The target is a DUF952 domain-containing protein from a Chloroflexota bacterium.

Target sequence: MVVHTLQTLRYGDLIYHILPRADWKTAKKTGDYRPASLESQGFIHFSRAEQVLQVAENFYSGMKDLLLLTVAVDKLKDEVRYEDLLGEGQFFPHLYGPLNLDAVVAVDQFSLDDTGKFALPQKA

Starting nanobody, numbered sequentially along the chain: QVQLVESGGGLVQAGGSLRLSCAASGSISFIYNMGWYRQAPGKQRELVAAITYPGDIYYADSVKGRFTLSRDNAKNTVYLQMNSLKPEDTAVYYCNVKKNREYWGQGTQVTVSS

Predicted structure:
């Protein structure tokens, strides 16, 4: 049965991206966001809400001055595909094109706590 | 499963440059991060620079603008170009690779004299 391919590809309306503040500053100047992965891998890495902290610990541990973008999938100009490129049974959203900034619905500080661990921004 | 080969450390006068390299081999598919940490005597090991699997490059504030991290994907090698070196950059520099666990090089000494 191949049910996993269909069910795991539909998770919600919002996807999340961690980036350094400096890269967001550059994106605001140029009008879209084109991280190095777009050239080197062909897509931008995103996370589902429940994947954010795991991604932070895996890829951003020890880093400071980070932001968390909340992005509305229905406002994106380019295709989102949910893929398991790490082979771990977990599908991540990948945007196959630059991030148009009008799809960004929130920008939050994404800070380490006193123990060096990430915490999700508090929502109102 | 991952082997790291570091090179490029040494003694240099303040204002000088060094280039560190770290080649990763073995089970190197899907490396999450590659980068450099450093540890000065009496201090905790700190992250200096890293390139992540998503493609972000991070620099500690103390080195930003002076150090440049680059990666050669064909060789699975990262380079740390260290310019405008200061005595406070003196430390053992460790290559770090993260896959599903962390791997560390043996360290290479960088000594910056005044």
């Amino acid at each position: 049965m191949v049910v996993h391919t269909l069910q795991t590809l539909r998770y919600g309306d919002l996807i999340y991206h961690i980036l350094p503040r400096a890269d967001w500053k550059t994106a605001k100047k140029t009008g879209d966001y084109r991280p190095a992965s777009l050239e080197s891998q062909g897509f931008i890495h995103f996370s589902r809400a429940e994947q954010v902290l795991q991604v932070a610990e895996n890829f951003y541990s020890g880093m400071k001055d980070l932001l968390l973008l909340t992005v509305a999938v229905d406002k994106l100009k380019d295709e989102v595909r949910y893929e398991d490129l790490l082979g771990e049974g977990q599908f991540f959203p990948h945007l196959y094109g630059p991030l148009n900034l009008d799809a960004v619905v929130a920008v939050d500080q994404f800070s380490l706590d006193d123990t060096g661990k990430f915490a999700l921004p508090q929502k109102a | 499963q991952v082997q790291l080969v570091e090179s490029g450390g040494g003694l240099v006068q303040a204002g000088g440059s060094l280039r560190l390299s770290c080649a990763a081999s073995g089970s190197i598919s899907f490396i999450y991060n590659m980068g450099w940490y450093r540890q000065a005597p009496g201090k905790q090991r700190e992250l200096v620079a890293a390139i992540t699997y998503p493609g972000d490059i991070y620099y500690a504030d103390s080195v930003k603008g002076r150090f440049t991290l680059s990666r050669d994907n064909a060789k699975n090698t990262v380079y740390l170009q260290m310019n405008s070196l200061k005595p406070e950059d003196t430390a053992v520099y460790y290559c770090n690779v993260k896959k599903n666990r962390e791997y560390w090089g043996q360290g290479t000494q960088v000594t910056v004299s005044s």

All the structures and binding effects here come from computation rather than measurement.

The first mutant is N33Q, in the binder's CDR1, and its predicted consequence for complex formation is a gain. The starting design cannot be placed reliably, whereas Q33 hydrogen-bonds to the backbone of target F59. The extra methylene may help the amide reach. This becomes the best design so far.

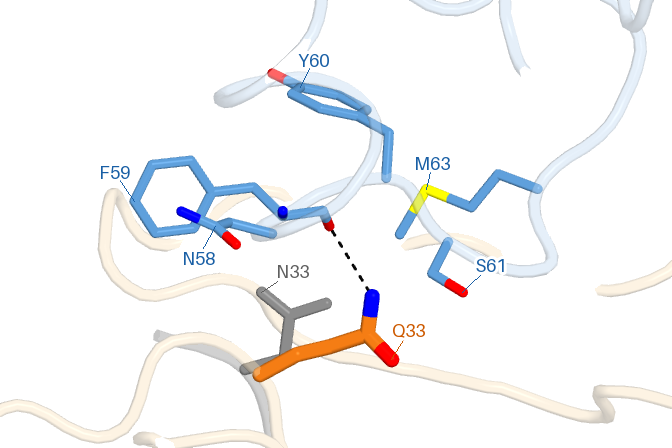
Binder N33Q near target N58, F59, S61 and M63, with the old side chain gray, the new one orange and target residues blue. These views use one predicted model apiece and draw its polar contacts as dashes; only those that persist from model to model count as bonds in the text.

With Q33E and the CDR2 mutation G55R, predicted affinity is greatly diminished. Binder Q33 had bonded to the target backbone and G55 had grazed target A36, but the mutant has no dependable binding mode. Either new charge could be responsible, and neither is kept.

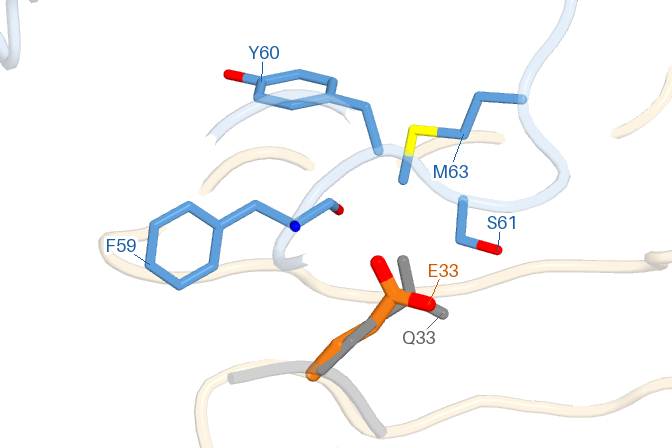
Binder Q33E, laid onto the earlier pose, near target F59, S61 and M63.

P54E and Y58K, both in CDR2, send predicted binding downward. Binder P54 had rested against target H45, while Y58 lay on target M63 and bonded to the backbone of target K64. With charged side chains at both positions the placement becomes uncertain, and the pair is dropped.

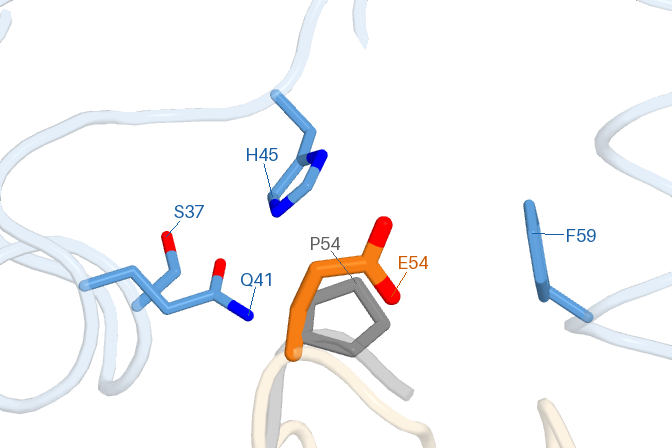
Binder P54E, laid onto the earlier pose, near target Q41, H45 and F59.

The call for Y32S, in CDR1, is that predicted binding is down. The tyrosine had covered target N58 and F59, and serine is probably too short to do so. No reliable pose emerges, and Y32 stays.

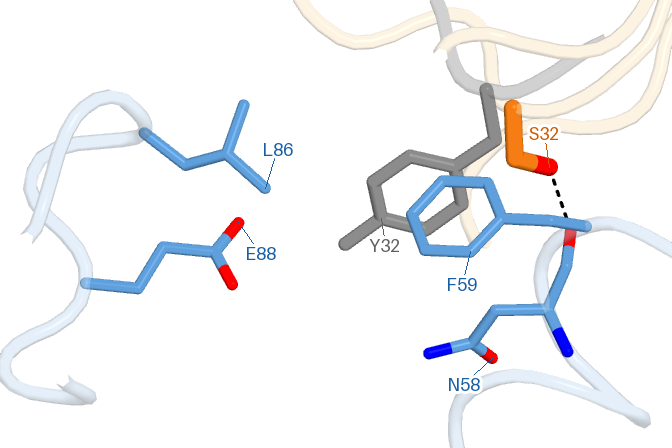
Binder Y32S near target N58, F59 and L86.

G55E with the CDR3 mutation K98R brings a predicted gain in complex formation. Binder K98 simply touched target S61, whereas arginine also hydrogen-bonds to it and to the backbone of target E57. E55 finds no lasting partner, and binder T52 picks up a bond to the target F59 backbone. Arginine's branched hydrogen-bond donor is a plausible cause, though untested alone. Both mutations are carried forward.

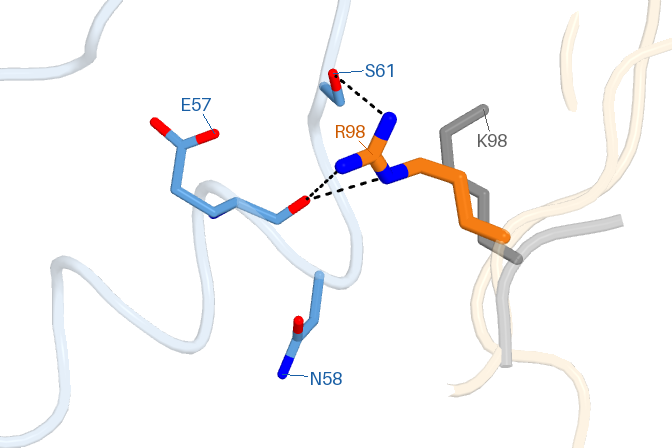
Binder K98R near target E57, N58 and S61.

For T52W, in CDR2, predicted affinity falls far below that of the best design so far. The threonine had nestled against target F59 and bonded to its backbone. An indole is probably too bulky here, since the mutant no longer settles convincingly on the target. T52 stays.

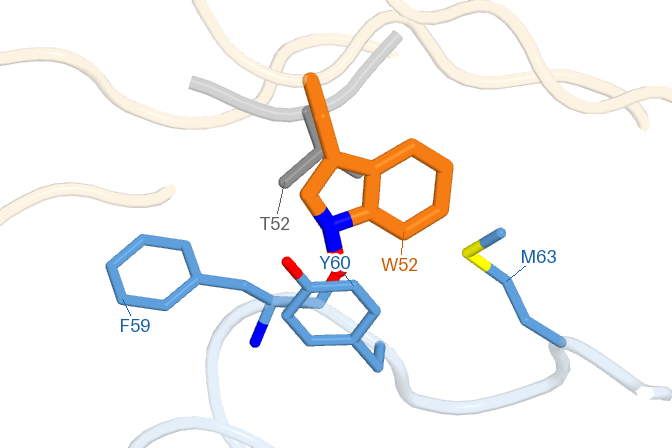
Binder T52W near target F59, Y60 and M63.

For Y53F with D56K, both in CDR2, the predicted direction is downward. Binder F53 still meets target F59 but lacks the tyrosine's hydrogen bond to target Q41. K56 bonds to target Y60, where the aspartate had only skimmed target A36. The new bond may not repay the lost one, but the effects cannot be separated. Neither mutation is kept.

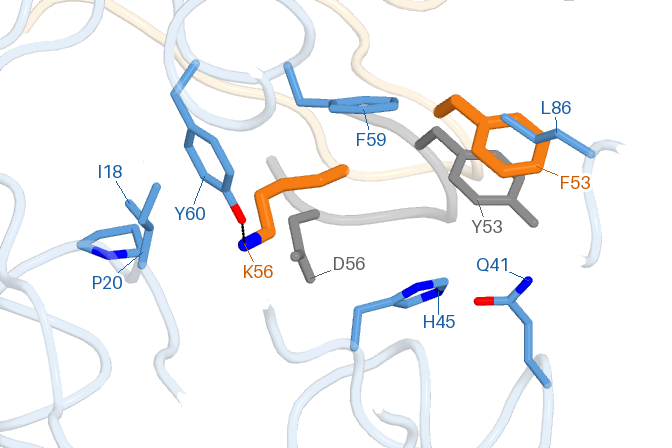
Binder Y53F and D56K near target P20, Q41, F59 and Y60.

With F30M and Y32L in CDR1, the prediction is that binding is down. Binder M30 still touches target L86, and L32 still touches target N58 and F59, so the local contacts explain little. The cost may lie in CDR2, where T52 and Y53 lose their bonds to target F59 and Q41, although E55 gains one to target S40. The pair is set aside.

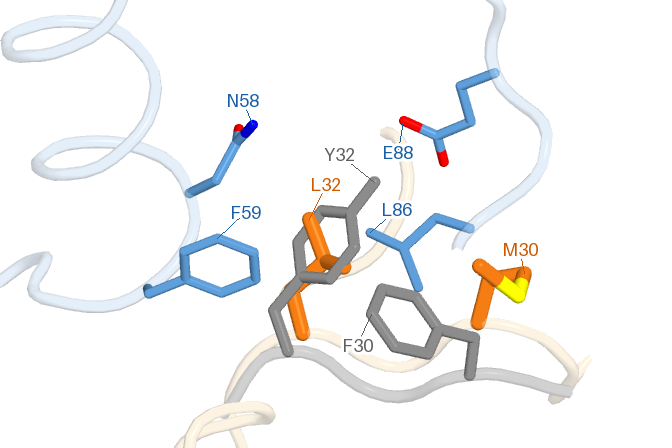
Binder F30M and Y32L near target N58, F59 and L86.

Y58F with R98H makes no real difference to predicted complex formation. Binder F58 gives up the bond to the target K64 backbone but lies against target M63 and K64, suggesting that the ring matters more than the hydroxyl. H98 loses arginine's hydrogen bonds and only brushes target N58 and S61. The best design so far is unchanged.

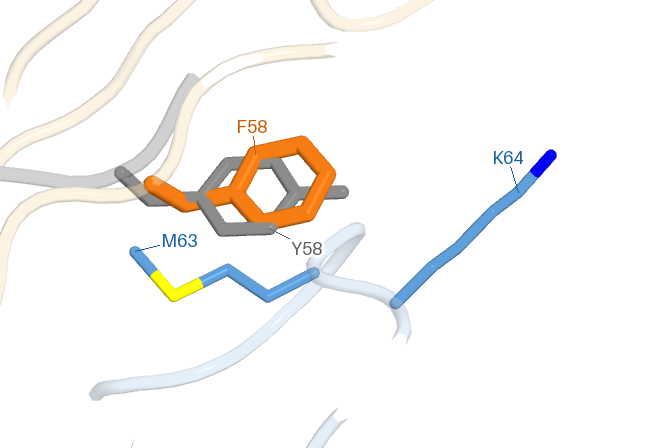
Binder Y58F near target M63 and K64.

With T52N, predicted affinity is greatly improved. Like threonine, asparagine touches target F59 and bonds to its backbone, so the visible changes are in its neighbors. Binder Y53 now bonds to target Q41 through its backbone and reaches target L86, while P54 moves from target S37 and Q41 toward F59. I suspect the small amide lets CDR2 seat better. This is now the best design so far.

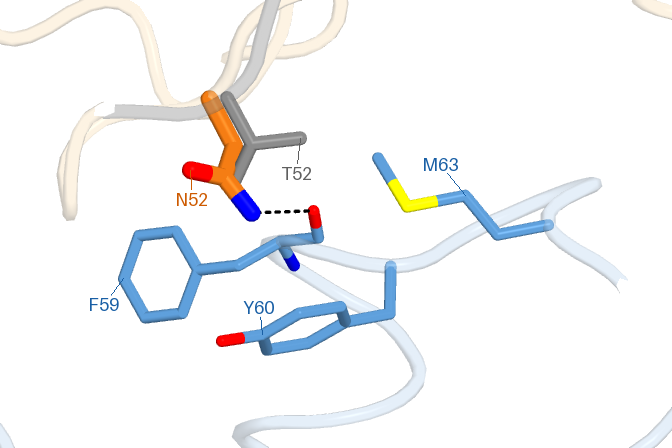
Binder T52N near target F59, Y60 and M63.

Q33I with D56Y moves predicted binding in neither direction. Binder I33 trades hydrogen bonds to the backbone of target F59 and S61 for contact with target N58 and F59. Y56 loses aspartate's bond to target Y60, but removes a negative charge near target D23 and spreads across target P20, Y60 and M63. Gains and losses may cancel, and neither mutation is adopted.

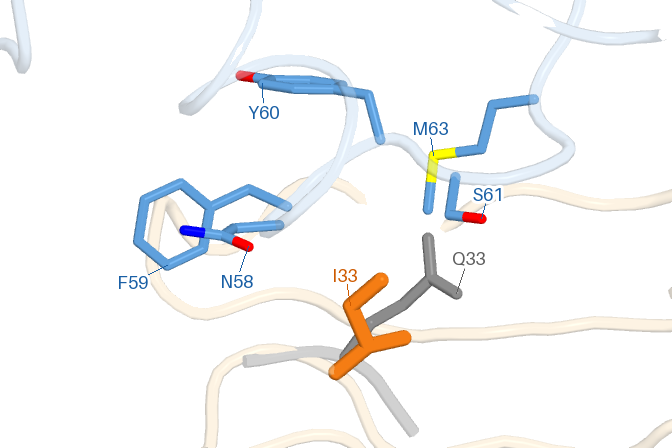
Binder Q33I near target N58, F59 and S61.

The call for Y58K alone is that predicted binding is sharply down. The ring had lain across target M63 and K64, and without it the binder cannot be positioned with confidence. Lysine offers no flat face and may also be repelled by target K64. Y58 stays.

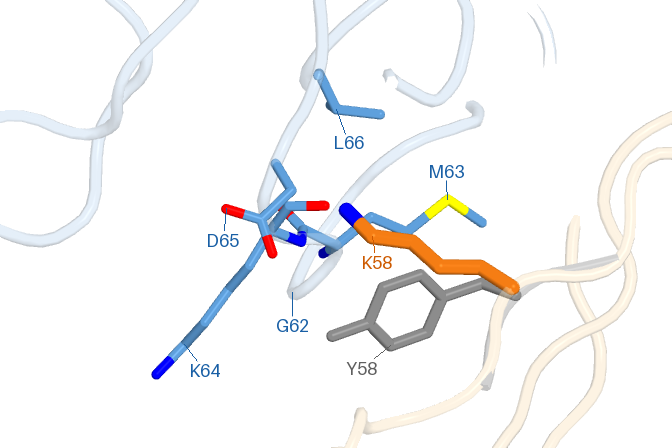
Binder Y58K, laid onto the earlier pose, near target M63, K64 and D65.

Y58I with R98H gives a large predicted loss in complex formation, and no trustworthy pose. Binder Y58 had contacted target M63 and K64, and R98 target N58 and S61. Since H98 was tolerated beside F58, albeit in an earlier design, isoleucine is the likelier culprit. Hydrophobicity alone seems insufficient at binder position 58, and the pair is dropped.

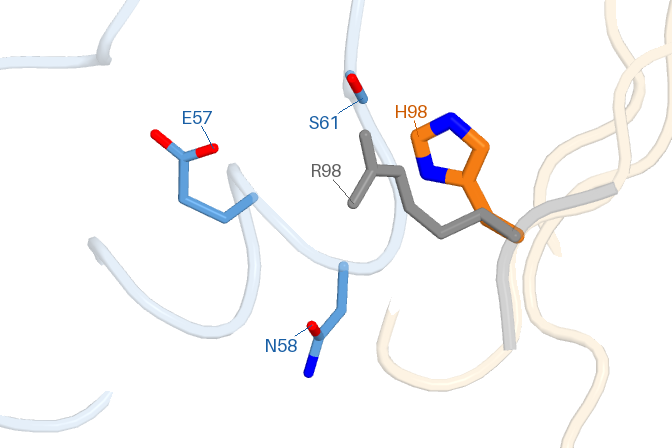
Binder R98H, laid onto the earlier pose, near target E57, N58 and S61.

With P54G, predicted affinity is retained. Proline had leaned on target H45 and F59, while glycine makes only glancing contact with target S37, Q41 and H45. The proline's packing and rigidity apparently contribute little, but with nothing gained, P54 stays.

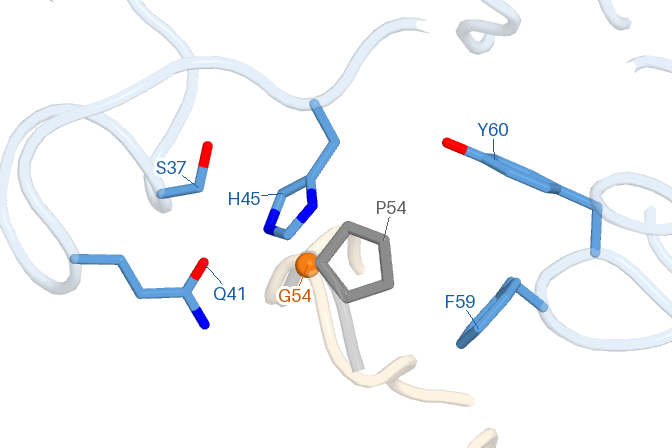
Binder P54G near target S37, Q41, H45 and F59.

For Y58P, the predicted direction is steeply downward, and the binding mode becomes uncertain. Proline probably cannot cover target M63 and K64 as tyrosine did, and it may distort the binder's backbone too. Y58 is retained.

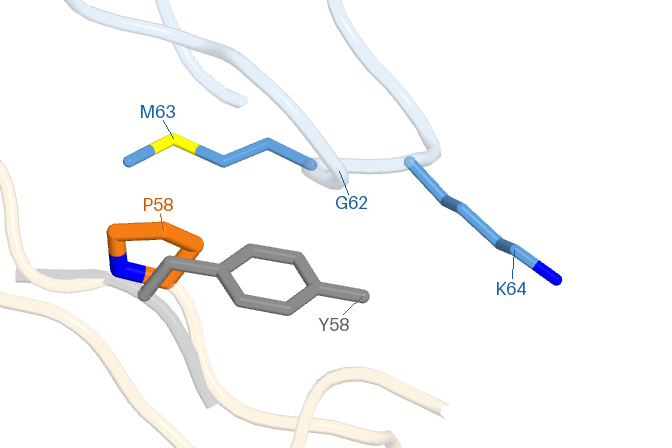
Binder Y58P, laid onto the earlier pose, near target G62, M63 and K64.

With Y32K and P54F, the prediction is that binding is up. Binder K32 loses the tyrosine's bond to target E88 but keeps contact with target N58 and F59, presumably through its long aliphatic stem. F54 retains proline's partners, target H45 and F59, and extends to target V55 and Y60. Filling this largely aromatic patch may help, though neither mutation is isolated. Both enter the best design so far.

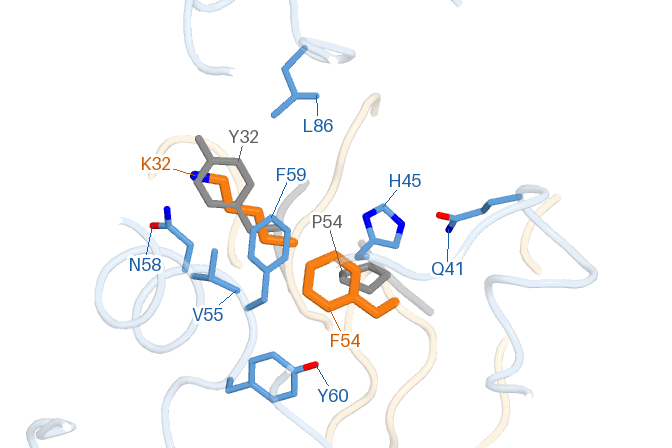
Binder Y32K and P54F near target H45, V55, N58, F59 and Y60.

F54M makes no appreciable difference to predicted complex formation. Methionine keeps contact with target H45 and F59 but not V55 or Y60, so those extra contacts seem dispensable and may not explain the previous gain. F54 stays.

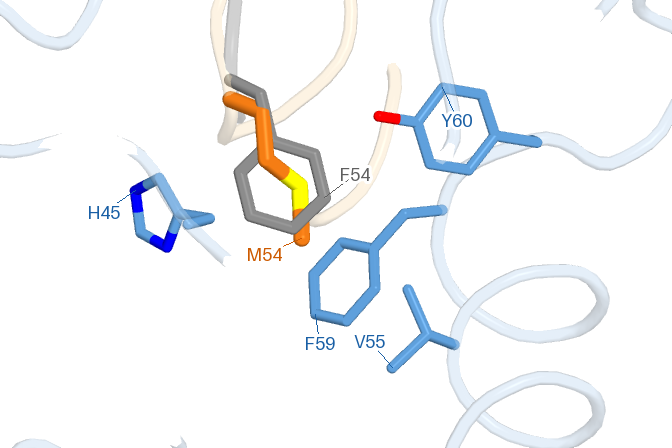
Binder F54M near target H45, V55, F59 and Y60.

The best design overall carries Y32K, N33Q, T52N, P54F, G55E and K98R. It has a confidently modelled interface and is predicted to bind far better than the start.

Final nanobody: QVQLVESGGGLVQAGGSLRLSCAASGSISFIKQMGWYRQAPGKQRELVAAINYFEDIYYADSVKGRFTLSRDNAKNTVYLQMNSLKPEDTAVYYCNVRKNREYWGQGTQVTVSS

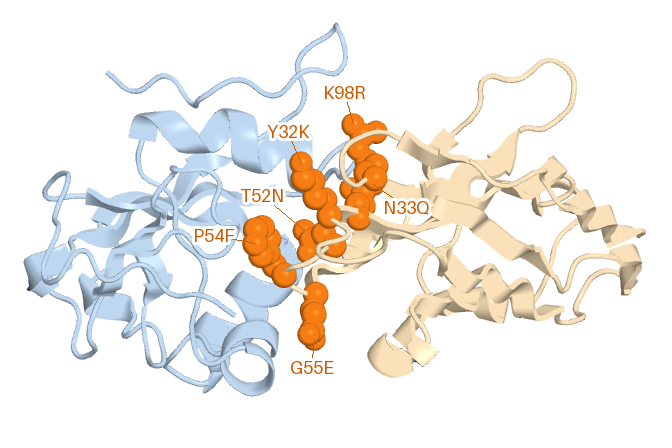
The final complex, with the target pale blue, the binder pale orange and side chains that differ from the start as orange spheres.

The predictions favor a binder built around target F59 and the loop that follows it. The clearest preferences are a small polar side chain at binder position 52, ideally asparagine, to bond to the F59 backbone, and an aromatic ring at position 58 to lie on target M63 and K64. Glutamine at 33 suits the exposed backbone of F59 and S61, although isoleucine is tolerated alongside Y56. Position 32 seems to need enough length to cover target N58 and F59, as tyrosine and lysine do.

Around this core, binder F30 meets target L86, Y53 meets target Q41 and F59, and R98 meets target S61, though none is tested alone. Position 54 is forgiving, with glycine matching proline and methionine matching phenylalanine. The predictions argue against tryptophan at 52, serine at 32, and lysine, proline or probably isoleucine at 58. The other unfavorable mutations, including glutamate at 33 or 54, appear only in pairs and remain suspects.